Reshaping a nanobody interface on a bacterial CULT domain

The target is a CULT domain-containing protein from the bacterium Labilithrix; the sequence may be one domain of it. CULT domains are best known from cereblon, where a small pocket lined with tryptophans holds thalidomide-type drugs.

Target sequence: MDARTPERPSSSEAESDTRASEEPWVRCADCSAEIAPVAAAISVNGAHLHEFVNPSAITFVVRCFAQAPGAVGVGERSTTWTWFPGFAWEIELCRRCAAHVGWSFHGVSVFYGLIRDRLV

The site combines three kinds of surface. Strand residues V72, V74, I91 and L93 form an apolar face. W81, W83, W89 and W103 make an aromatic cluster, with N54, P55 and S56 beside it. A loop from R95 to H100 adds positive charge and exposed backbone.

The binder is a nanobody of 119 residues, numbered sequentially along the chain.

Starting design: QVKLQESGGGLVQPGGSLRLSCASSVPVFGILFLGWYRQAPGKQRELVAGIFEDGDLLYADSVKGRFTISRDDAKNTVFLQMNSLTTEDTAVYYCNAYFPVFMGGVQYWGQGTQVTVSS

The predicted pose of the binder on its target:
């Protein structure tokens, strides 16, 4: 099985990130706009949650999603510093308030890494 | 060090117009997001209008059809044309620029310009 193929996470992993919520969306922490459906949560490389450090030494805990319709990709796609070999990243901003909510990753498929602290 | 300086605020009667300008100390070409925000006393700062890097425009529902954001890259300036103003538009207006830095960005804010809509 290709480990890069997205898989739907177990219900306990997805639900623990939304604490006893029946809310169908994860939302922007700043403005509450719908960012991604809870049902779009996936695992990448065997995990839904990933901890990464960017070149500025900032740590991000990232949740993976197959879709993020509430985000807009900005800037150029780049493989430089990518956390997912074979995928180019692009910055994703909240479409309602322009807060930085994560990245899209473009390779054999497209998926989204959303910053856990930027979601509610 | 990026500096943003707003101008063009002031006192205006309801139904009037103002044009805000935001001068940047560095080129605004290639930034991720350029925006105007506002904050009324006792309220949270809210996005009014913005330009995403690809040129797509964003307007708050309360200002659609009345406000127009634009930029002049040669002058490193962002504008907000405000028409049909109401007392509900009274606020301090802030310019914001989101520059790419590595896999993220840095926001810079101006010091704000007061807009007062009153009879």
């Amino acid at each position: 099985m290709d480990a890069r193929t997205p898989e739907r996470p177990s219900s306990s992993e997805a639900e623990s990130d939304t604490r006893a919520s029946e809310e169908p969306w994860v939302r922007c922490a700043d403005c509450s706009a719908e960012i991604a459906p809870v049902a779009a949560a996936i695992s990448v490389n065997g995990a839904h949650l990933h901890e990464f450090v960017n070149p500025s030494a900032i740590t991000f805990v990232v949740r993976c999603f197959a879709q993020a319709p509430g985000a807009v990709g900005v800037g150029e796609r780049s493989t430089t510093w990518t956390w997912f070999p074979g995928f180019a990243w692009e910055i994703e901003l909240c479409r309602r308030c322009a807060a930085h909510v994560g990245w899209s990753f473009h390779g054999v498929s497209v998926f989204y890494g959303l910053i856990r602290d930027r979601l509610v | 060090q990026v500096k943003l300086q707003e101008s063009g605020g002031g006192l205006v009667q309801p139904g009037g117009s103002l044009r805000l300008s935001c001068a940047s100390s560095v080129p605004v070409f290639g930034i991720l997001f350029l925006g105007w925000y506002r904050q009324a006393p006792g309220k949270q700062r809210e996005l009014v209008a913005g330009i995403f890097e690809d040129g797509d425009l964003l307007y708050a529902d309360s200002v659609k059809g009345r406000f127009t954001i634009s930029r002049d890259d040669a002058k490193n300036t962002v504008f907000l044309q405000m028409n049909s103003l109401t007392t509900e538009d009274t606020a301090v207006y802030y310019c914001n620029a989101y520059f790419p830095v590595f896999m993220g960005g840095v926001q810079y804010w101006g010091q704000g310009t007061q807009v007062t809509v009153s009879s």

At the start, L32 and F33 of CDR1, F52 and E53 of CDR2, and Y98, F102 and M103 of CDR3 make most of the contacts, helped by framework residues Y37 and L47. The structures and the rankings alike come from computation, and no experiment has yet tested them. Each design below is compared with the incumbent, the best design so far.

1. The first design carries G to V at position 105, in CDR3. It ranks far better than the starting design and becomes the incumbent. G105 has no steady contact with the target, whereas V105 packs against the target's I91 and H100. Nearby, Y98 exchanges its contacts with H100 for packing and a hydrogen bond at the target's A98. The likely reason is that valine supplies an apolar side chain where glycine has none.

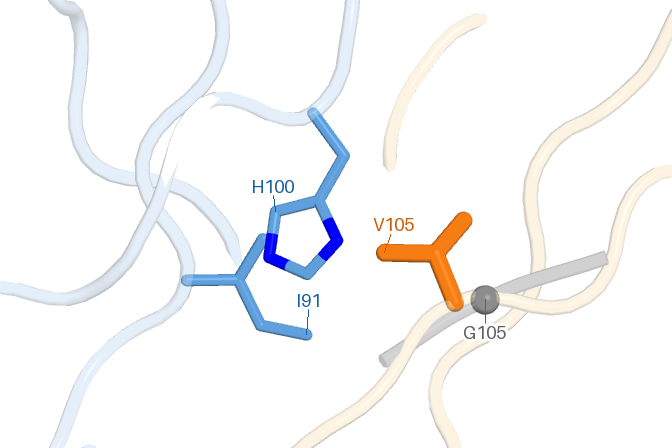
G to V at position 105, with the old side chain in gray, the new one in orange and target residues I91 and H100 in blue. In every panel, a dashed line is a polar contact in that particular model; the discussion ignores those that don't recur across predictions.

2. Next comes L to V at position 32, in CDR1. This design ranks worse, and the incumbent stays. Both side chains rest against the target's V74, but with valine several neighbors lose contacts: E53 with V74, L58 with C97 and M103 with W81. Valine is apolar too, only smaller, so the loss of size probably matters here.

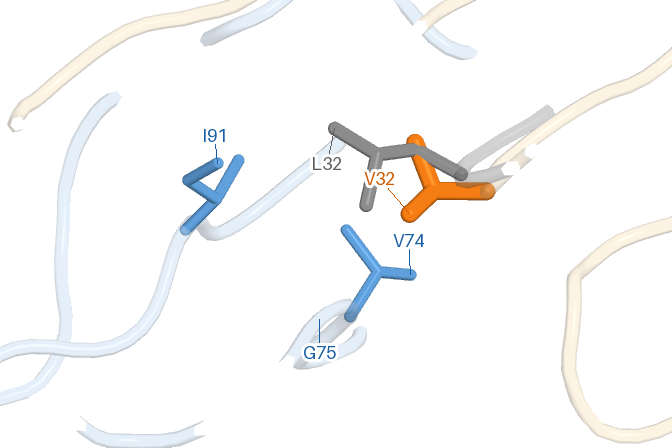
L to V at position 32, shown with target residues V74, G75 and I91.

3. Two CDR2 mutations are made together: E to N at position 53 and L to A at position 58. The design ranks about the same as the incumbent, which is kept. N53 still touches the target's V74 and still hydrogen-bonds to the backbone of G75. A58, by contrast, gives up the packing of L58 on R96 and C97. Asparagine is polar like glutamate, which may be why the G75 bond survives; the pair seems to tolerate the smaller residue at position 58.

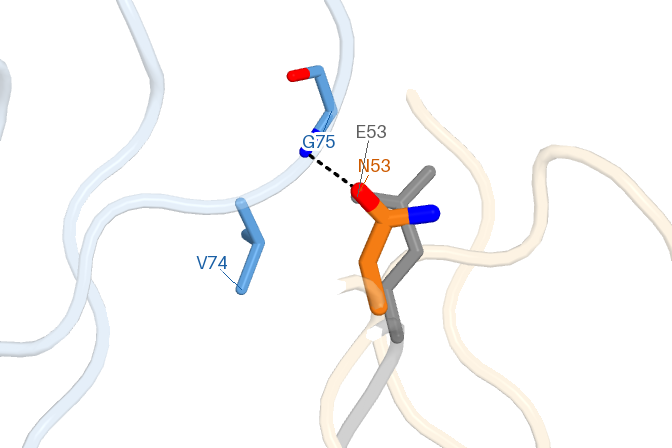
E to N at position 53, shown with target residues V74 and G75.

4. This design joins I to L at position 31, in CDR1, with F to V at position 52, in CDR2. It ranks worse, so the incumbent remains. Position 31 has no steady target contact before or after. F52 spans V72, L93, R95 and A98 of the target, while V52 makes only a marginal contact with V74, and L58 loses its hold on R96 and C97. Valine is probably too small to cover the surface that phenylalanine fills, though the two mutations are not tested apart.

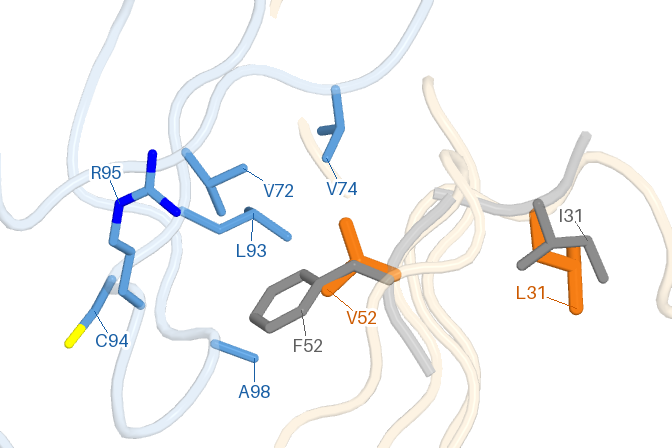
F to V at position 52 and I to L at position 31, shown with target residues V72, V74, L93, C94, R95 and A98.

5. Two adjacent CDR3 residues change: F to Y at position 102 and M to N at position 103. The design ranks better and is the new incumbent. Y102 keeps the packing on the target's P55 and W81 and adds S56. N103 hydrogen-bonds to N54, still packs among the tryptophans W83 and W89, and gains packing on W103, to which its backbone also hydrogen-bonds. Both new side chains can form polar interactions that the old ones cannot, a plausible advantage at this mixed surface, but the gain belongs to the pair.

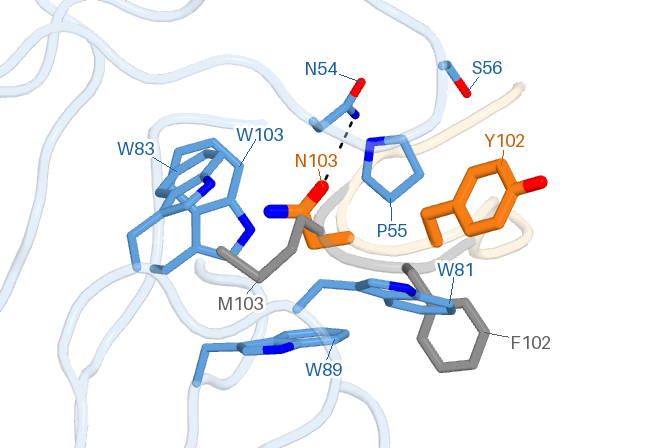
M to N at position 103 and F to Y at position 102, shown with target residues N54, P55, S56, W81, W83, W89 and W103.

6. E to D at position 53 is tested alone. It ranks about the same, and the incumbent is retained. D53 repeats the contacts of E53, packing on the target's V74 and hydrogen-bonding to the backbone of G75. The two residues share the same charge and differ modestly in size, which fits the level result.

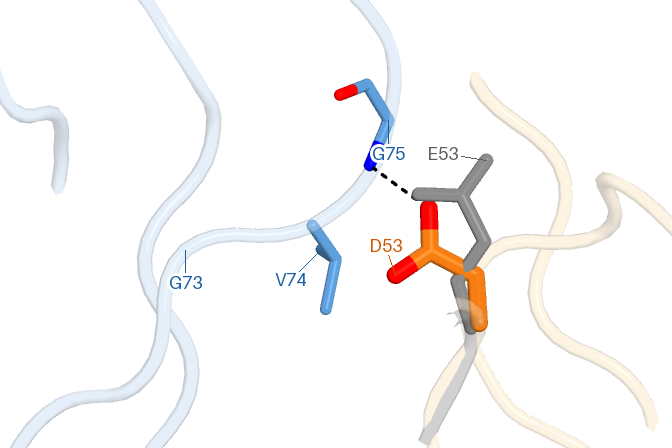
E to D at position 53, shown with target residues G73, V74 and G75.

7. The same E to D at position 53 now appears with F to L at position 52. Again the design ranks about the same, and the incumbent holds. L52 packs on the target's V72 and V74 instead of V72, L93, R95 and A98. L58 loses R96 and C97, while Y37 gains a hydrogenbond to the backbone of C97. Leucine is still a sizable apolar side chain, which may be enough to offset the narrower contact.

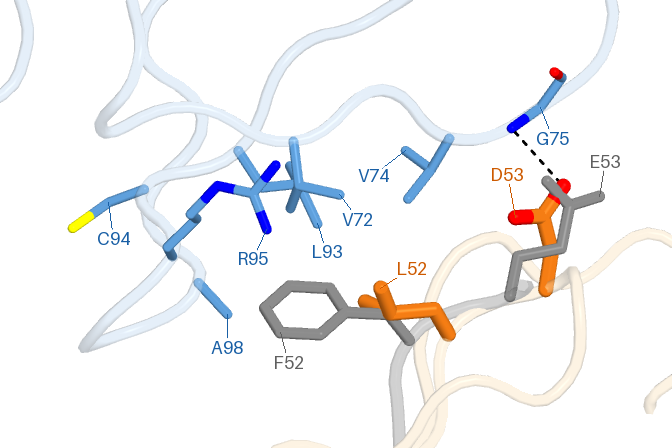
F to L at position 52 and E to D at position 53, shown with target residues V72, V74, G75, L93, C94, R95 and A98.

8. D to S at position 54, in CDR2, is paired with Q to D at position 107, in CDR3. The design ranks about the same and does not displace the incumbent. D54 only grazes the target's V72, and S54 only grazes V72, G73 and V74. Position 107 has no steady target contact with either residue. Mutations this far toward the edge of the interface would be expected to change little.

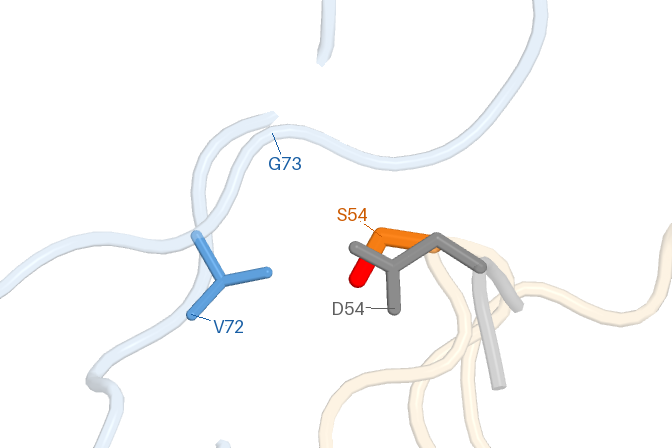
D to S at position 54, shown with target residues V72 and G73.

9. Here E to S at position 53 is combined with V to W at position 105. The design ranks far worse, leaving the incumbent in place. S53 keeps the hydrogen bond to the backbone of G75 but no longer packs on V74. W105 stays against H100 yet loses I91, and N103 loses W83. Tryptophan is much larger than valine and may not fit where valine does, although the serine could share the blame.

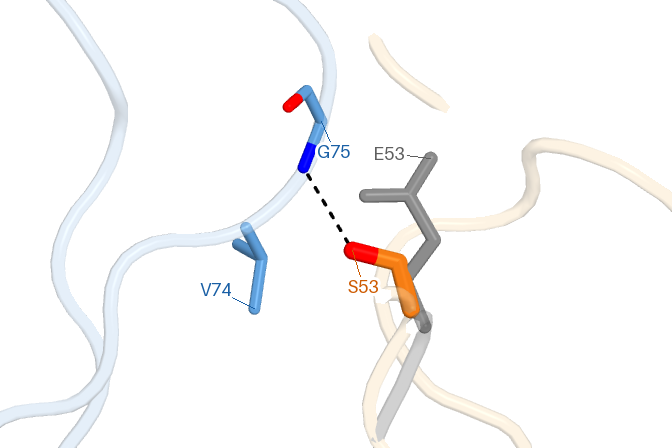
E to S at position 53, shown with target residues V74 and G75.

10. F to L at position 33, in CDR1, is a single mutation. It ranks worse, and the incumbent stands. F33 packs on the target's A98, which L33 hardly reaches. F52 shifts as well, gaining V74 but losing L93, R95 and A98. Leucine is apolar but has no aromatic ring, and the smaller surface probably costs contact at this loop.

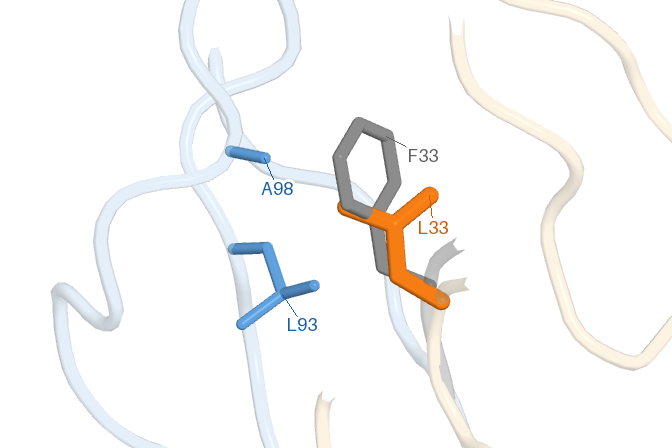
F to L at position 33, shown with target residues L93 and A98.

11. V to T at position 105 is also made alone. This design ranks worse than the incumbent, which is carried on. The listed contacts do not change: T105, like V105, packs on the target's I91 and H100. The two side chains are close in size, so the likely difference is polarity, with threonine bringing a hydroxyl group to a spot beside apolar I91.

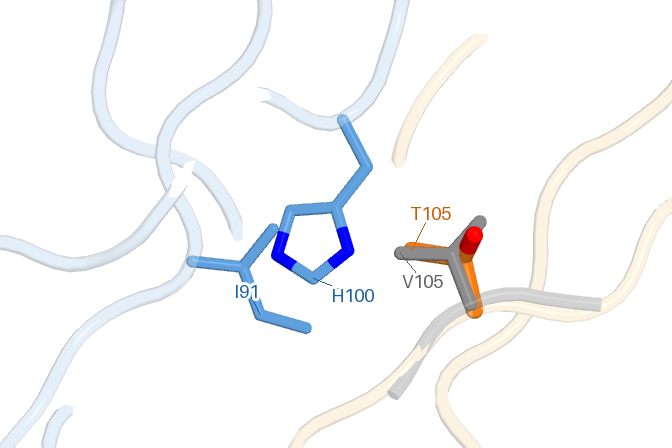
V to T at position 105, shown with target residues I91 and H100.

12. L to E at position 32 and E to Y at position 53 are introduced together. The design ranks far worse, and the incumbent is unchanged. Neither new side chain is placed reliably by the model, so there are no trustworthy new contacts to compare. One probable problem is the negative charge of E32 where L32 had rested on apolar V74, but the share due to Y53 is unknown.

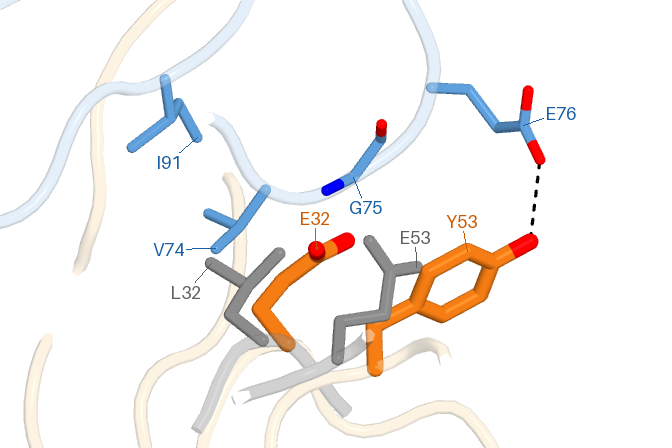
L to E at position 32 and E to Y at position 53, shown with target residues V74, G75, E76 and I91.

13. This design has L to N at position 32 and L to I at position 58. It ranks far worse, and the incumbent persists. N32 still touches the target's V74, and I58 keeps C97 but loses R96. Farther away, N103 loses its hydrogen bond to N54 and its packing on W103. A polar amide against V74 is a likely weakness, though the pairing leaves this unproven.

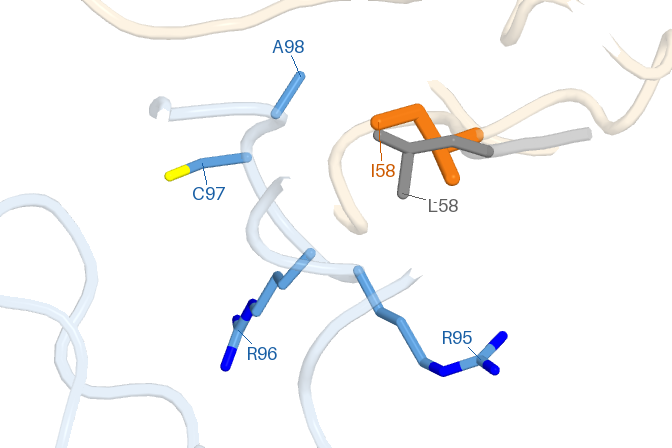
L to I at position 58, shown with target residues R95, R96, C97 and A98.

14. D to G at position 54 accompanies Y to K at position 102. The design ranks worse, so the incumbent goes forward again. G54 gives up only a marginal contact with V72. K102 remains on the target's P55 and W81 but leaves S56, and N103 loses W103. Lysine has no aromatic ring to set against W81, a plausible cost, but the two mutations are not separated.

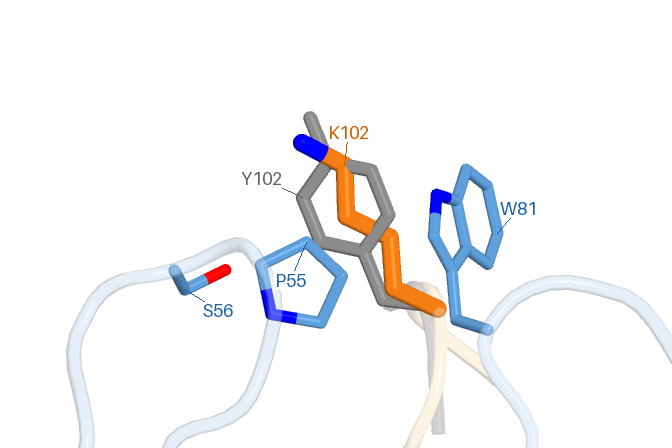
Y to K at position 102, shown with target residues P55, S56 and W81.

15. L to F at position 32 is combined with E to S at position 53. It ranks far worse, and the incumbent is kept. F32 actually touches more of the target, reaching V74, G75 and I91. S53 retains its hydrogen bond to the backbone of G75 but loses V74; L58 loses C97, and N103 loses W103. The larger aromatic ring may disturb its surroundings, but the contacts do not settle which mutation does the harm.

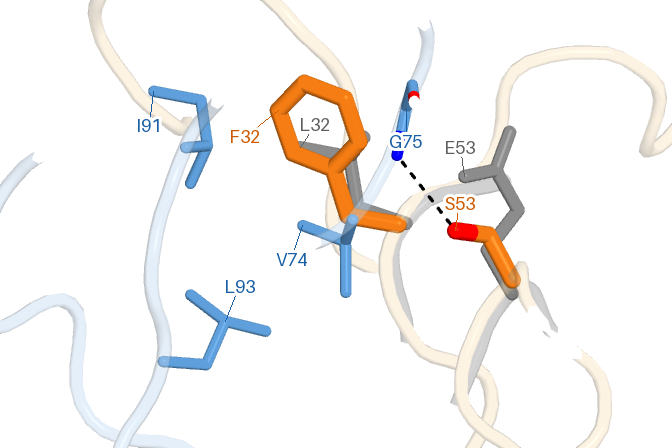
L to F at position 32 and E to S at position 53, shown with target residues V74, G75, I91 and L93.

16. I to M at position 31, in CDR1, is made alone. It ranks about the same, and the incumbent does not change. Neither I31 nor M31 has a steady contact with the target. Exchanging one apolar side chain for another away from the interface gives little reason to expect an effect.

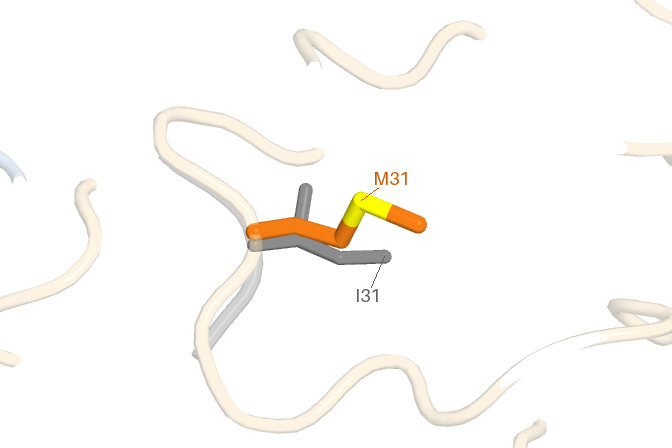
I to M at position 31, where no target residue lies close enough to be drawn.

17. Two CDR3 mutations come together: Y to I at position 98 and N to F at position 103. The design ranks far worse, and the incumbent survives. I98 packs on the target's A98 but loses L93 and the hydrogen bond to the backbone of A98. F103 packs widely, on N54, W83, W89, W103 and F105, yet gives up the hydrogen bond to N54. Lost polar contacts are a likely part of the cost, in proportions that cannot be assigned.

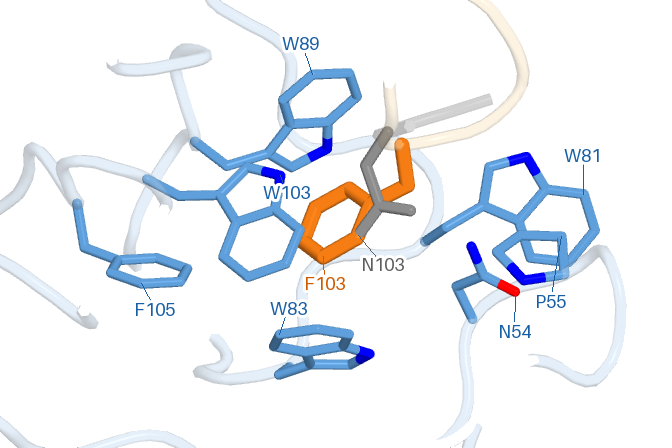
N to F at position 103, shown with target residues N54, P55, W81, W83, W89, W103 and F105.

18. Y to K at position 98 is paired with G to D at position 104, both in CDR3. The design ranks better and replaces the incumbent. K98 keeps the packing on the target's A98 but loses L93 and the hydrogen bond to that loop's backbone. D104 packs on F60, where G104 had only marginal contacts elsewhere, and Y37 gains a hydrogen bond to the backbone of C97. The new side chain at position 104 may help, but the contacts do not fully explain the gain, and neither mutation is tested alone.

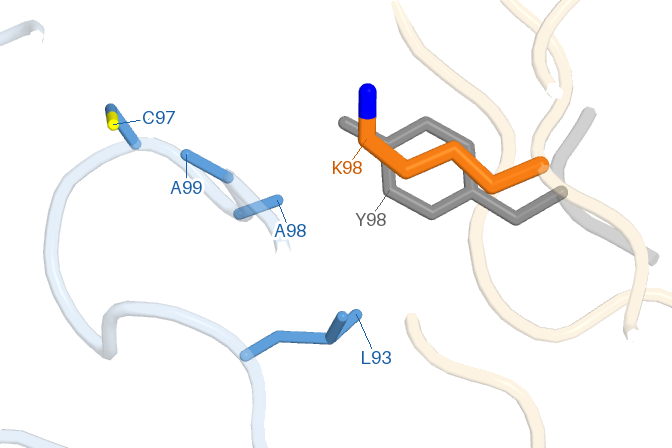
Y to K at position 98, shown with target residues L93, C97, A98 and A99.

That last design is the overall best. It differs from the start by K98, Y102, N103, D104 and V105, all in CDR3, and it ranks far better than the starting design.

Final design: QVKLQESGGGLVQPGGSLRLSCASSVPVFGILFLGWYRQAPGKQRELVAGIFEDGDLLYADSVKGRFTISRDDAKNTVFLQMNSLTTEDTAVYYCNAKFPVYNDVVQYWGQGTQVTVSS

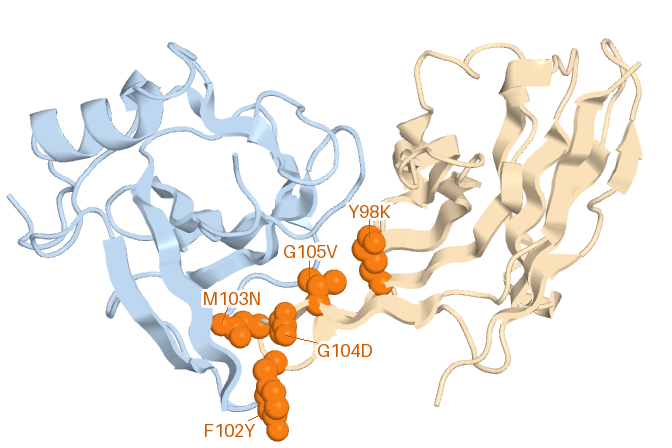
The whole final complex, with the target in pale blue, the binder in pale orange and the side chains that differ from the start as orange spheres.

What this target wants from a binder, as far as the predictions show, is an apolar center with polar contacts around it. At position 105, a mid-sized apolar side chain is favored against I91 and H100: valine ranks far above glycine and above threonine, while tryptophan fails in company with another mutation. Position 32 favors leucine beside V74. Valine alone ranks worse, and glutamate, asparagine and phenylalanine all appear in designs that rank far worse, though always with a partner. Position 33 favors phenylalanine over leucine near A98. Position 52 wants a large apolar residue; leucine appears acceptable, while valine falls short in a paired design.

Position 53 calls for a small or medium polar side chain that can hydrogen-bond to the backbone of G75. Aspartate matches glutamate, and asparagine holds level in a pair; serine and tyrosine occur only in designs that rank far worse, so their own effects remain open. Beside the tryptophans, Y102 and N103 are favored as a pair, and designs replacing either one, each with a second mutation, rank worse. K98 and D104 are likewise supported only together. Positions 31 and 54 offer little to gain from the changes tried, and position 58 gives no clear verdict.

The predictions therefore advise against charge or polarity facing V74 and I91, against oversized side chains at position 105, and against trading the polar contact at N54 for apolar bulk. The first of these rests partly on paired mutations, as does the second, and the third does so entirely.